# Reshaping a minibinder against an Actinomycetes hydrolase

The target is an alpha/beta fold hydrolase from Actinomycetes.

Target sequence: MAEVPLILRGGAGRIVADVREPAMPATARGLVVLLHGGGQTRHSWSRAAETLAGDGWTTLTYDARGHGESDWAGDQDYSIERYIDDLECVLDQLGRGRPACVAGASLGGMTALMGLARRSDLTDRLVLVDITPRPHPAGIERIKRFMTAHLDGFETLAEAAEAVADYNPGKRRSGQQNLHRNVRLGADGRWRWHWDPAILPEGNEGQNPLVWPDEAVAAAKSVTVPTLLVAGGASDVVREDEVGEFLAVMPTARAVTLDGAGHMVVGDRNDAFVKAIRAFLDD

Starting binder sequence: SLLDLDFPEELKKDIKKEVDEMIEEYMEEINNASPGERKKLLKKMVKKFKKAVKKLRKKYKGDEDFELAEASLIANQKHISKKVLG

A model of the two together, with the target as the first chain:
Amino acid sequence: MAEVPLILRGGAGRIVADVREPAMPATARGLVVLLHGGGQTRHSWSRAAETLAGDGWTTLTYDARGHGESDWAGDQDYSIERYIDDLECVLDQLGRGRPACVAGASLGGMTALMGLARRSDLTDRLVLVDITPRPHPAGIERIKRFMTAHLDGFETLAEAAEAVADYNPGKRRSGQQNLHRNVRLGADGRWRWHWDPAILPEGNEGQNPLVWPDEAVAAAKSVTVPTLLVAGGASDVVREDEVGEFLAVMPTARAVTLDGAGHMVVGDRNDAFVKAIRAFLDD
Amino acid sequence: SLLDLDFPEELKKDIKKEVDEMIEEYMEEINNASPGERKKLLKKMVKKFKKAVKKLRKKYKGDEDFELAEASLIANQKHISKKVLG
């Protein structure tokens, strides 16, 4: 599959993207957009995107503002509206029309959901990966605490590796995400996360969520396209209660739970995730 | 491809003529060559690539669309080089 790196325009600056075309362009089935979670990069999707391209899909992954190789927001605006603005800007530049599917993990899932509620023709299908309109609060808090605790970075790469392993043992086992894509060596000799700390501004933690749950529930009620929720069976963010509430709110949706996967579903169980999304896309 | 993006048509025409066609010709030859010949062909391609981009940079000095296109062209050339060298 031919992976094509592109530098695109976003609202905060440059957006770094990868486009994968199928081997037989005449048989292209449409566009699948894959949106990474908070603190991640487009590379979280690399294996899934490659497999989907092998199935005849054109795939798009990109680093959200403040993540990976994309520019940080100079005005420090990381509101959900700005993430949605970037998604629309990227799609307009690609000139491929309406995606057949937008799939998003965590932050990326909320971007896709709220984007579709804002613009009903954004995509033909929605995939939410281990996120629902009202996620389990303790899981969200654990993630925020981890990200906040390590804002000053690490003295050594080994310390960074240990922190990632302690937070999510499945990621160490999977070996699918290279540590150099998570941390950067700064001029001061410290290893820091690739993402902009302003994504977690002090005044917003515990009081102003990215999306208020009632707003996300309202958005979910407005969605009419086929929707798949892929939940990690070991997730502390999306448990059986959150799945049940989601299906009650969005009756057009289906849910699958992937045994042994935590919140980082694609990294933990890439093969099972890809099987689920392929079945959904073929439906 | 870069030419499918929403850029001015003159810019897309220049990129196609000065860069994309040249790379396509070299890649056809590289794909049919031995490993040692591939390295030689790649070095020639990169040299011509740099010359072509420099020519376009002069024509489009200060143009924001070109600056984005240039960044993509450089990223793609590095990607191609990595793929050829294994």

Every structure and binding outcome here is a computed prediction, and nothing has been measured.

## D6E, E67N and L68E

Problem: What happens with D6E in the binder's opening loop, plus E67N and L68E in its third helix?

Solution: Predicted binding is much weaker than for the starting design, and the model cannot place the candidate reliably. Originally, binder D6 forms a backbone hydrogen bond with target Q93, E67 grazes target R14, and L68 rests against target R9 and R14. Glutamate might seem a natural partner for arginines, but losing leucine's nonpolar surface may cost more.

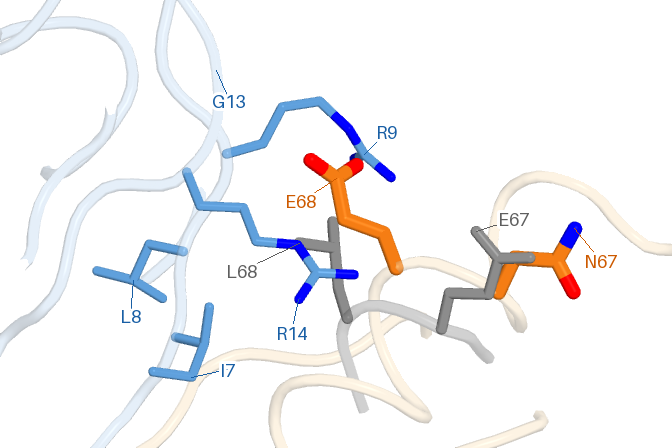
L68E and E67N overlaid on the earlier pose near target R9 and R14, with old side chains gray, new ones orange and target residues blue. The close-ups each come from a single predicted structure, whose polar contacts are dashed; the text follows the consensus of the predictions, so the two can differ.

## D4E, L5Y and E64M

Problem: How do the loop mutations D4E and L5Y fare with E64M in helix 3?

Solution: The calculation strongly disfavors them and finds no dependable binding position. Binder D4 and E64 hardly reach the target, whereas L5 nestles against target L6, L8 and L94. A larger, more polar tyrosine may fit that leucine patch poorly.

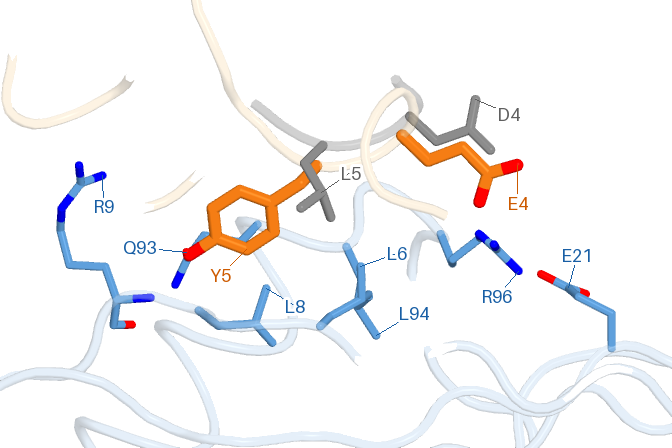
L5Y and D4E overlaid on the earlier pose near target L6, L8 and L94.

## L68W, S72A and N76M

Problem: Does making L68W, S72A and N76M along helix 3 help?

Solution: This candidate is far less likely to bind, by the model, and its placement is uncertain. Binder S72 hydrogen-bonds to the backbone of target I7, and alanine lacks the hydroxyl for that job. Tryptophan could also crowd the arginines, while N76 has little contact to lose. The effects cannot be separated.

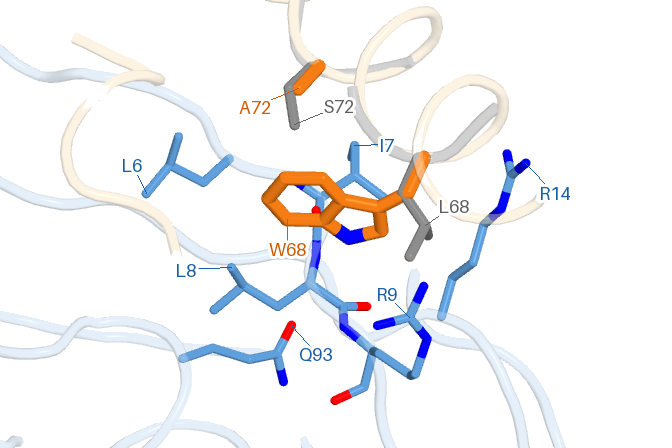
L68W and S72A overlaid on the earlier pose near target I7, R9 and R14.

## E67D, L68N and H79Q

Problem: What about E67D, L68N and H79Q on the same helix?

Solution: Predicted affinity decreases sharply, with no convincing complex. Asparagine offers less nonpolar surface than binder L68. Glutamine removes the ring of binder H79, which lies against target E3 and P5 and hydrogen-bonds to the E3 backbone. Either loss could matter.

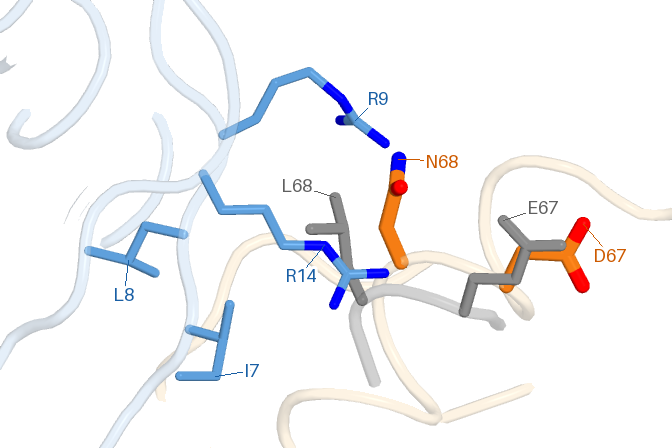
L68N and E67D overlaid on the earlier pose near target R9 and R14.

## D4Y, D6N and N76F

Problem: How does the binder respond to D4Y and D6N in the loop, with N76F in helix 3?

Solution: Predicted binding is stronger, making this the best design so far. Binder Y4 hydrogen-bonds to target E21, where aspartate only skimmed the surface. Binder N6 keeps the backbone bond to target Q93, packs against it, and adds a hydrogen bond to the target's D92 backbone. Binder F76 settles onto target V4, which asparagine scarcely reached. Shedding negative charge near acidic residues may help too, but no mutation can take sole credit. All three carry forward.

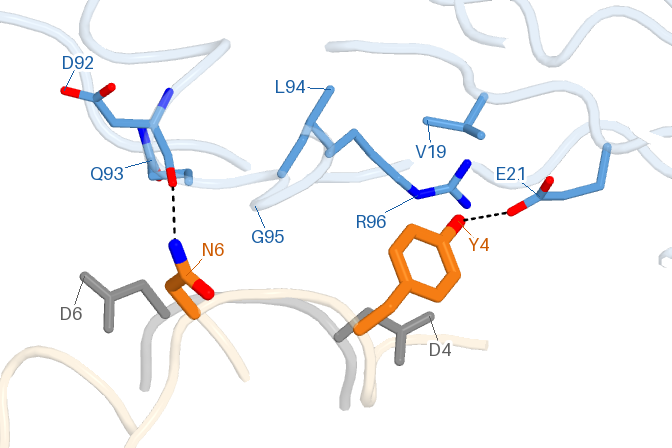
D4Y and D6N beside target E21, D92 and Q93.

## L68E and H79F

Problem: What do L68E and H79F do to helix 3 of this updated binder?

Solution: The candidate badly underperforms the best design so far in silico and has no trustworthy pose. Glutamate replaces the leucine lying against target R9. Phenylalanine preserves a ring at binder position 79, but cannot supply histidine's side-chain hydrogen bonding near target E3.

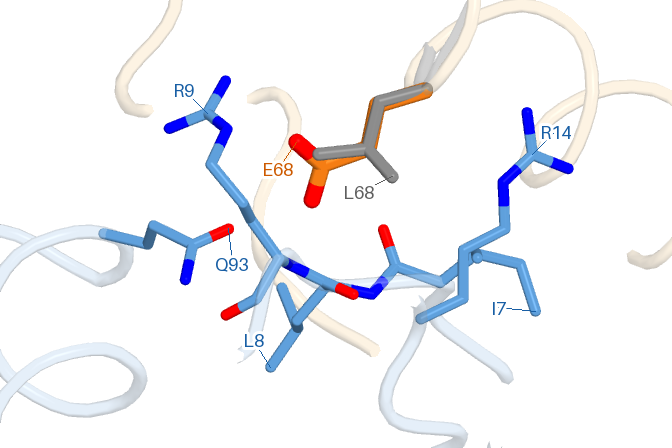
L68E overlaid on the earlier pose near target R9 and R14.

## L2I, L5F and N6F

Problem: Does the loop benefit from L2I, L5F and N6F?

Solution: Predicted affinity falls steeply. Binder I2 gains packing on target L6, but F5 only brushes target Q93 and L94, giving up leucine's fit against L6 and L94. Binder F6 still leans on target Q93, yet the hydrogen bonds to D92 and Q93 disappear. These losses probably outweigh the gain.

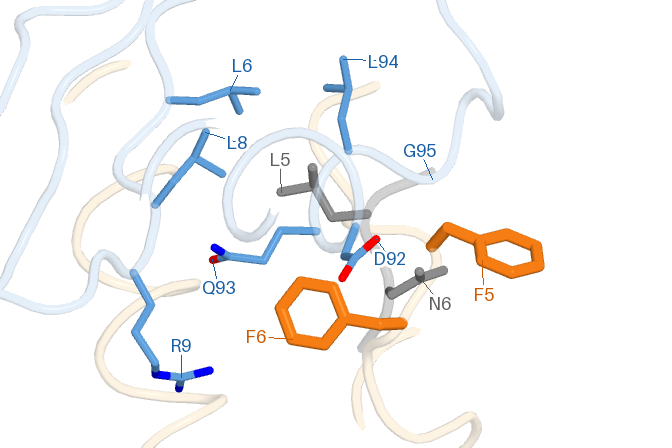
L5F and N6F near target L6, D92, Q93 and L94.

## Y4K, N6K and S72A

Problem: What follows from Y4K and N6K in the loop, plus S72A in the helix?

Solution: The model rates binding as far less likely and cannot settle on a pose. The lysines replace the binder residues that bond to target E21, D92 and Q93, and nearby acids evidently do not guarantee a home for positive charge. Alanine again removes the hydroxyl facing target I7.

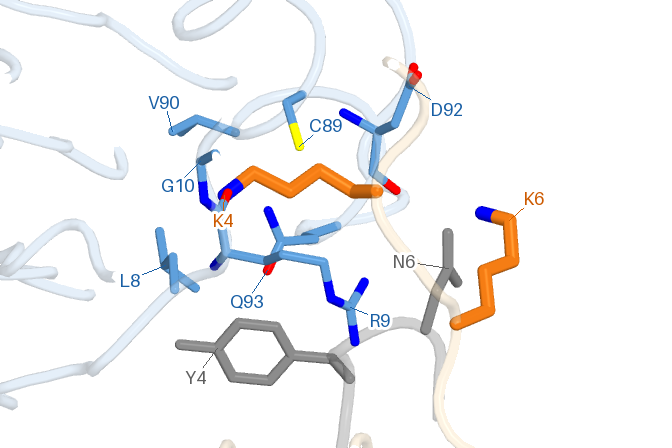
Y4K and N6K overlaid on the earlier pose near target D92 and Q93.

## Y4L, L5K and S72Y

Problem: How does the combination of Y4L, L5K and S72Y compare?

Solution: It is heavily disfavored by the calculation, with no reliable docking. Leucine cannot repeat binder Y4's hydrogen bond to target E21, and K5 brings charge to a nonpolar patch. Tyrosine at binder position 72 keeps a hydroxyl, but probably holds it too far out for the target's I7 backbone.

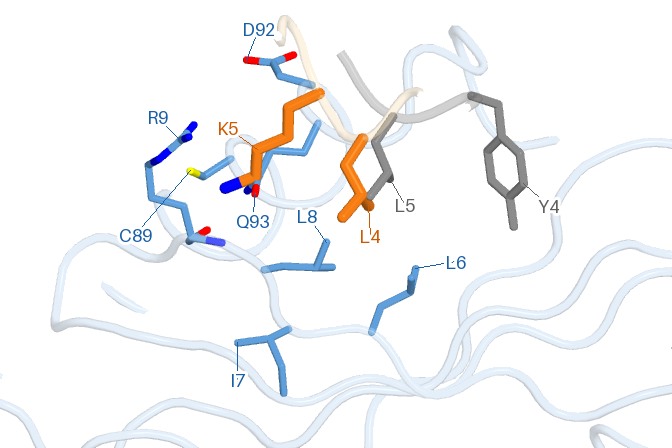
Y4L and L5K overlaid on the earlier pose near target L6, L8 and Q93.

## L68Y

Problem: What does L68Y do by itself in helix 3?

Solution: Predicted affinity increases, and this becomes the best design so far. Where leucine packed only on target R9, tyrosine spreads across I7, L8, R9 and R14. Its flat ring plausibly suits both the nonpolar strand surface and the arginines. Binder E64 also gains packing and a salt bridge with target R9. The earlier L68W came with other mutations, so it says little about rings here.

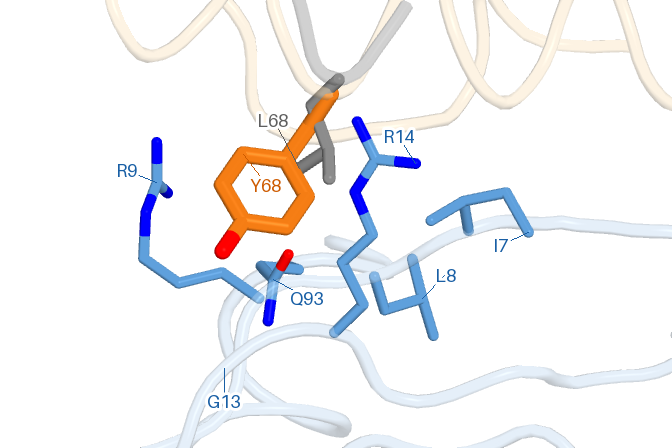
L68Y beside target I7, L8, R9 and R14.

## Y4K, E64W and Y68E

Problem: Where does Y4K in the loop lead when joined by E64W and Y68E in the helix?

Solution: Predicted binding is far weaker, and no credible complex emerges. Binder Y4 now touches the target only lightly, so the likelier costs are Y68's broad packing and E64's contacts with target R9. Every candidate with glutamate at 68 has fared poorly, though always alongside other mutations.

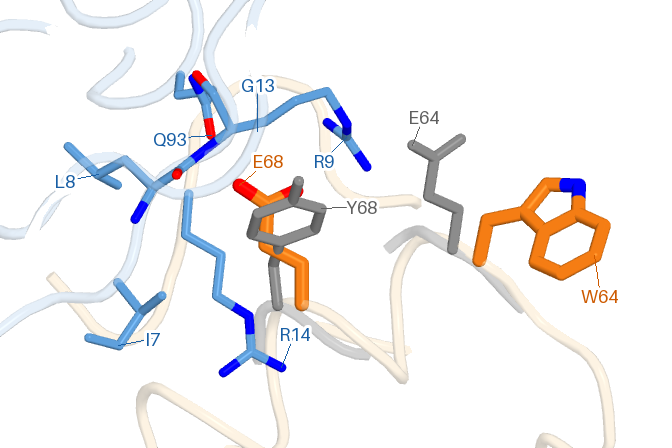
Y68E and E64W overlaid on the earlier pose near target I7, R9 and R14.

## E67K

Problem: Does reversing a charge in helix 3 with E67K matter?

Solution: Predicted affinity is essentially unchanged, and the mutation is not kept. Binder E67 merely grazed target R14, and lysine makes no lasting contact. Binder E64 loses its packing and salt bridge with target R9, suggesting both are dispensable.

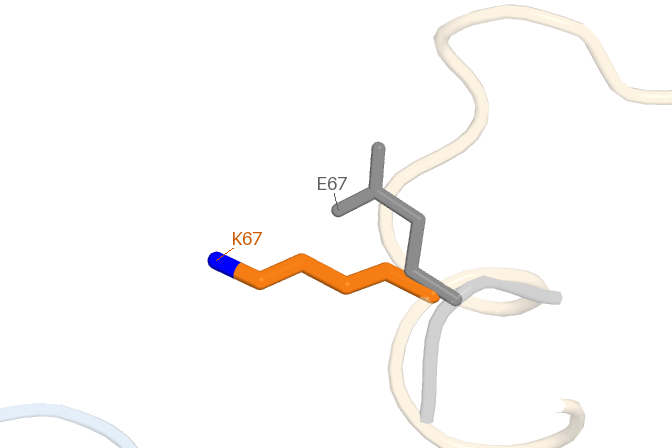
E67K, with no target residue close enough to be drawn.

## E67K and F76Q

Problem: What if E67K is paired with F76Q further along the helix?

Solution: The pair outperforms the best design so far in silico, and both mutations carry forward. Binder F76 had only marginal contact by this stage, while Q76 packs on target V4 and P5 and hydrogen-bonds to the P5 backbone. Binder K67 stays off the target, and E64's salt bridge is again lost. Since E67K alone is neutral, glutamine probably supplies the gain, its amide suiting an exposed strand edge.

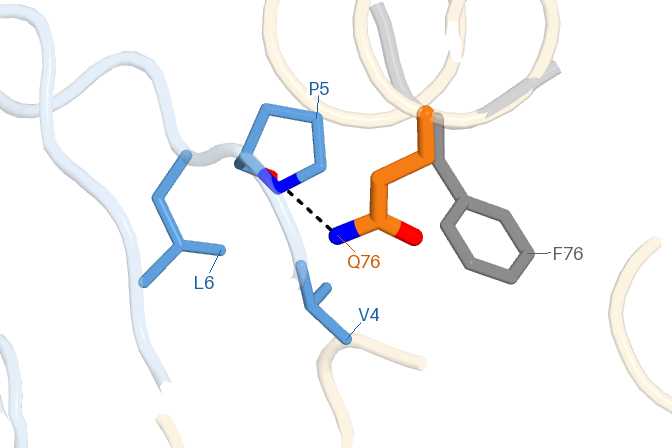
F76Q beside target V4, P5 and L6.

## L5Y, E64S and A71V

Problem: How does L5Y in the loop perform with E64S and A71V in the helix?

Solution: Predicted affinity drops a long way. Binder Y5 keeps target L94 and gains packing and a hydrogen bond with R96, but leaves L6. Binder S64 retains the backbone hydrogen bond to target R9, and V71 still touches I7. However, binder S72 and A75 lose their packing on target L6 and I7 respectively, perhaps because valine's bulk nudges the helix away.

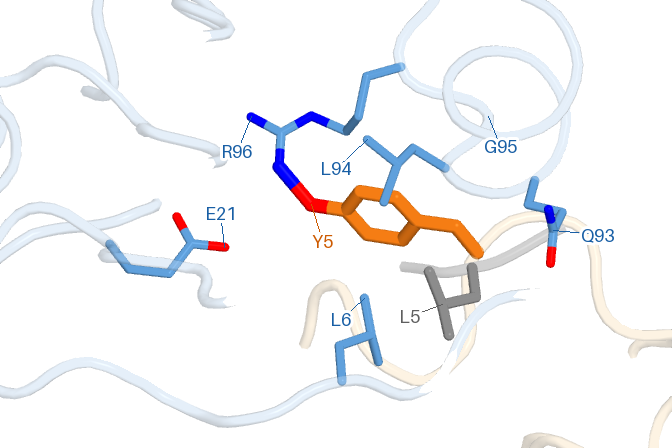
L5Y near target L6, L94 and R96.

## What this target wants

The best design overall carries D4Y, D6N, E67K, L68Y and N76Q. Its predicted binding is much stronger than the starting design's, with a confidently modelled interface.

Final binder sequence: SLLYLNFPEELKKDIKKEVDEMIEEYMEEINNASPGERKKLLKKMVKKFKKAVKKLRKKYKGDEDFKYAEASLIAQQKHISKKVLG

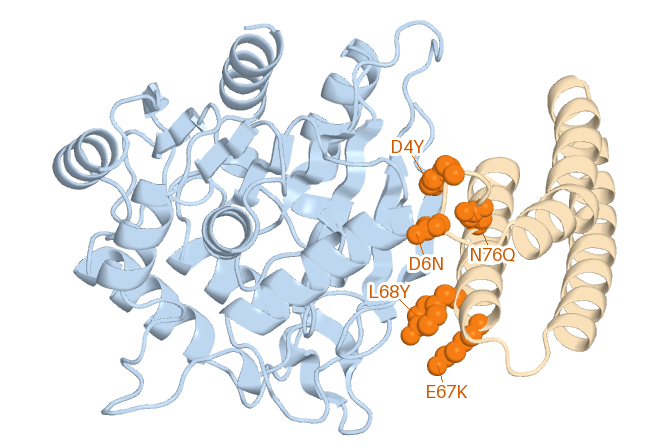
The final complex, with the target pale blue, the binder pale orange and side chains that differ from the start shown as orange spheres.

The predictions favor a helix lying along the target's first strand. On the binder, that means tyrosine at 68 covering target I7, L8, R9 and R14, aspartate at 65 forming a salt bridge with target R9, and small alanines at 71 and 75 against target I7 and P5. Binder S72, Q76 and H79 provide polar side chains that bond to the target backbone at I7, P5 and E3. Position 67 tolerates either charge.

In the binder's loop, the model favors leucine at 5 against target L6 and L94. It is flanked by Y4, which ends up packing on target L6, and N6, which holds target Q93.

The combinations to avoid, by these predictions, put aromatic or charged residues at binder position 5, glutamate or asparagine at 68, or replacements at S72 and H79. Each appears only alongside other mutations, so these warnings are less certain than the predicted benefit of Y68.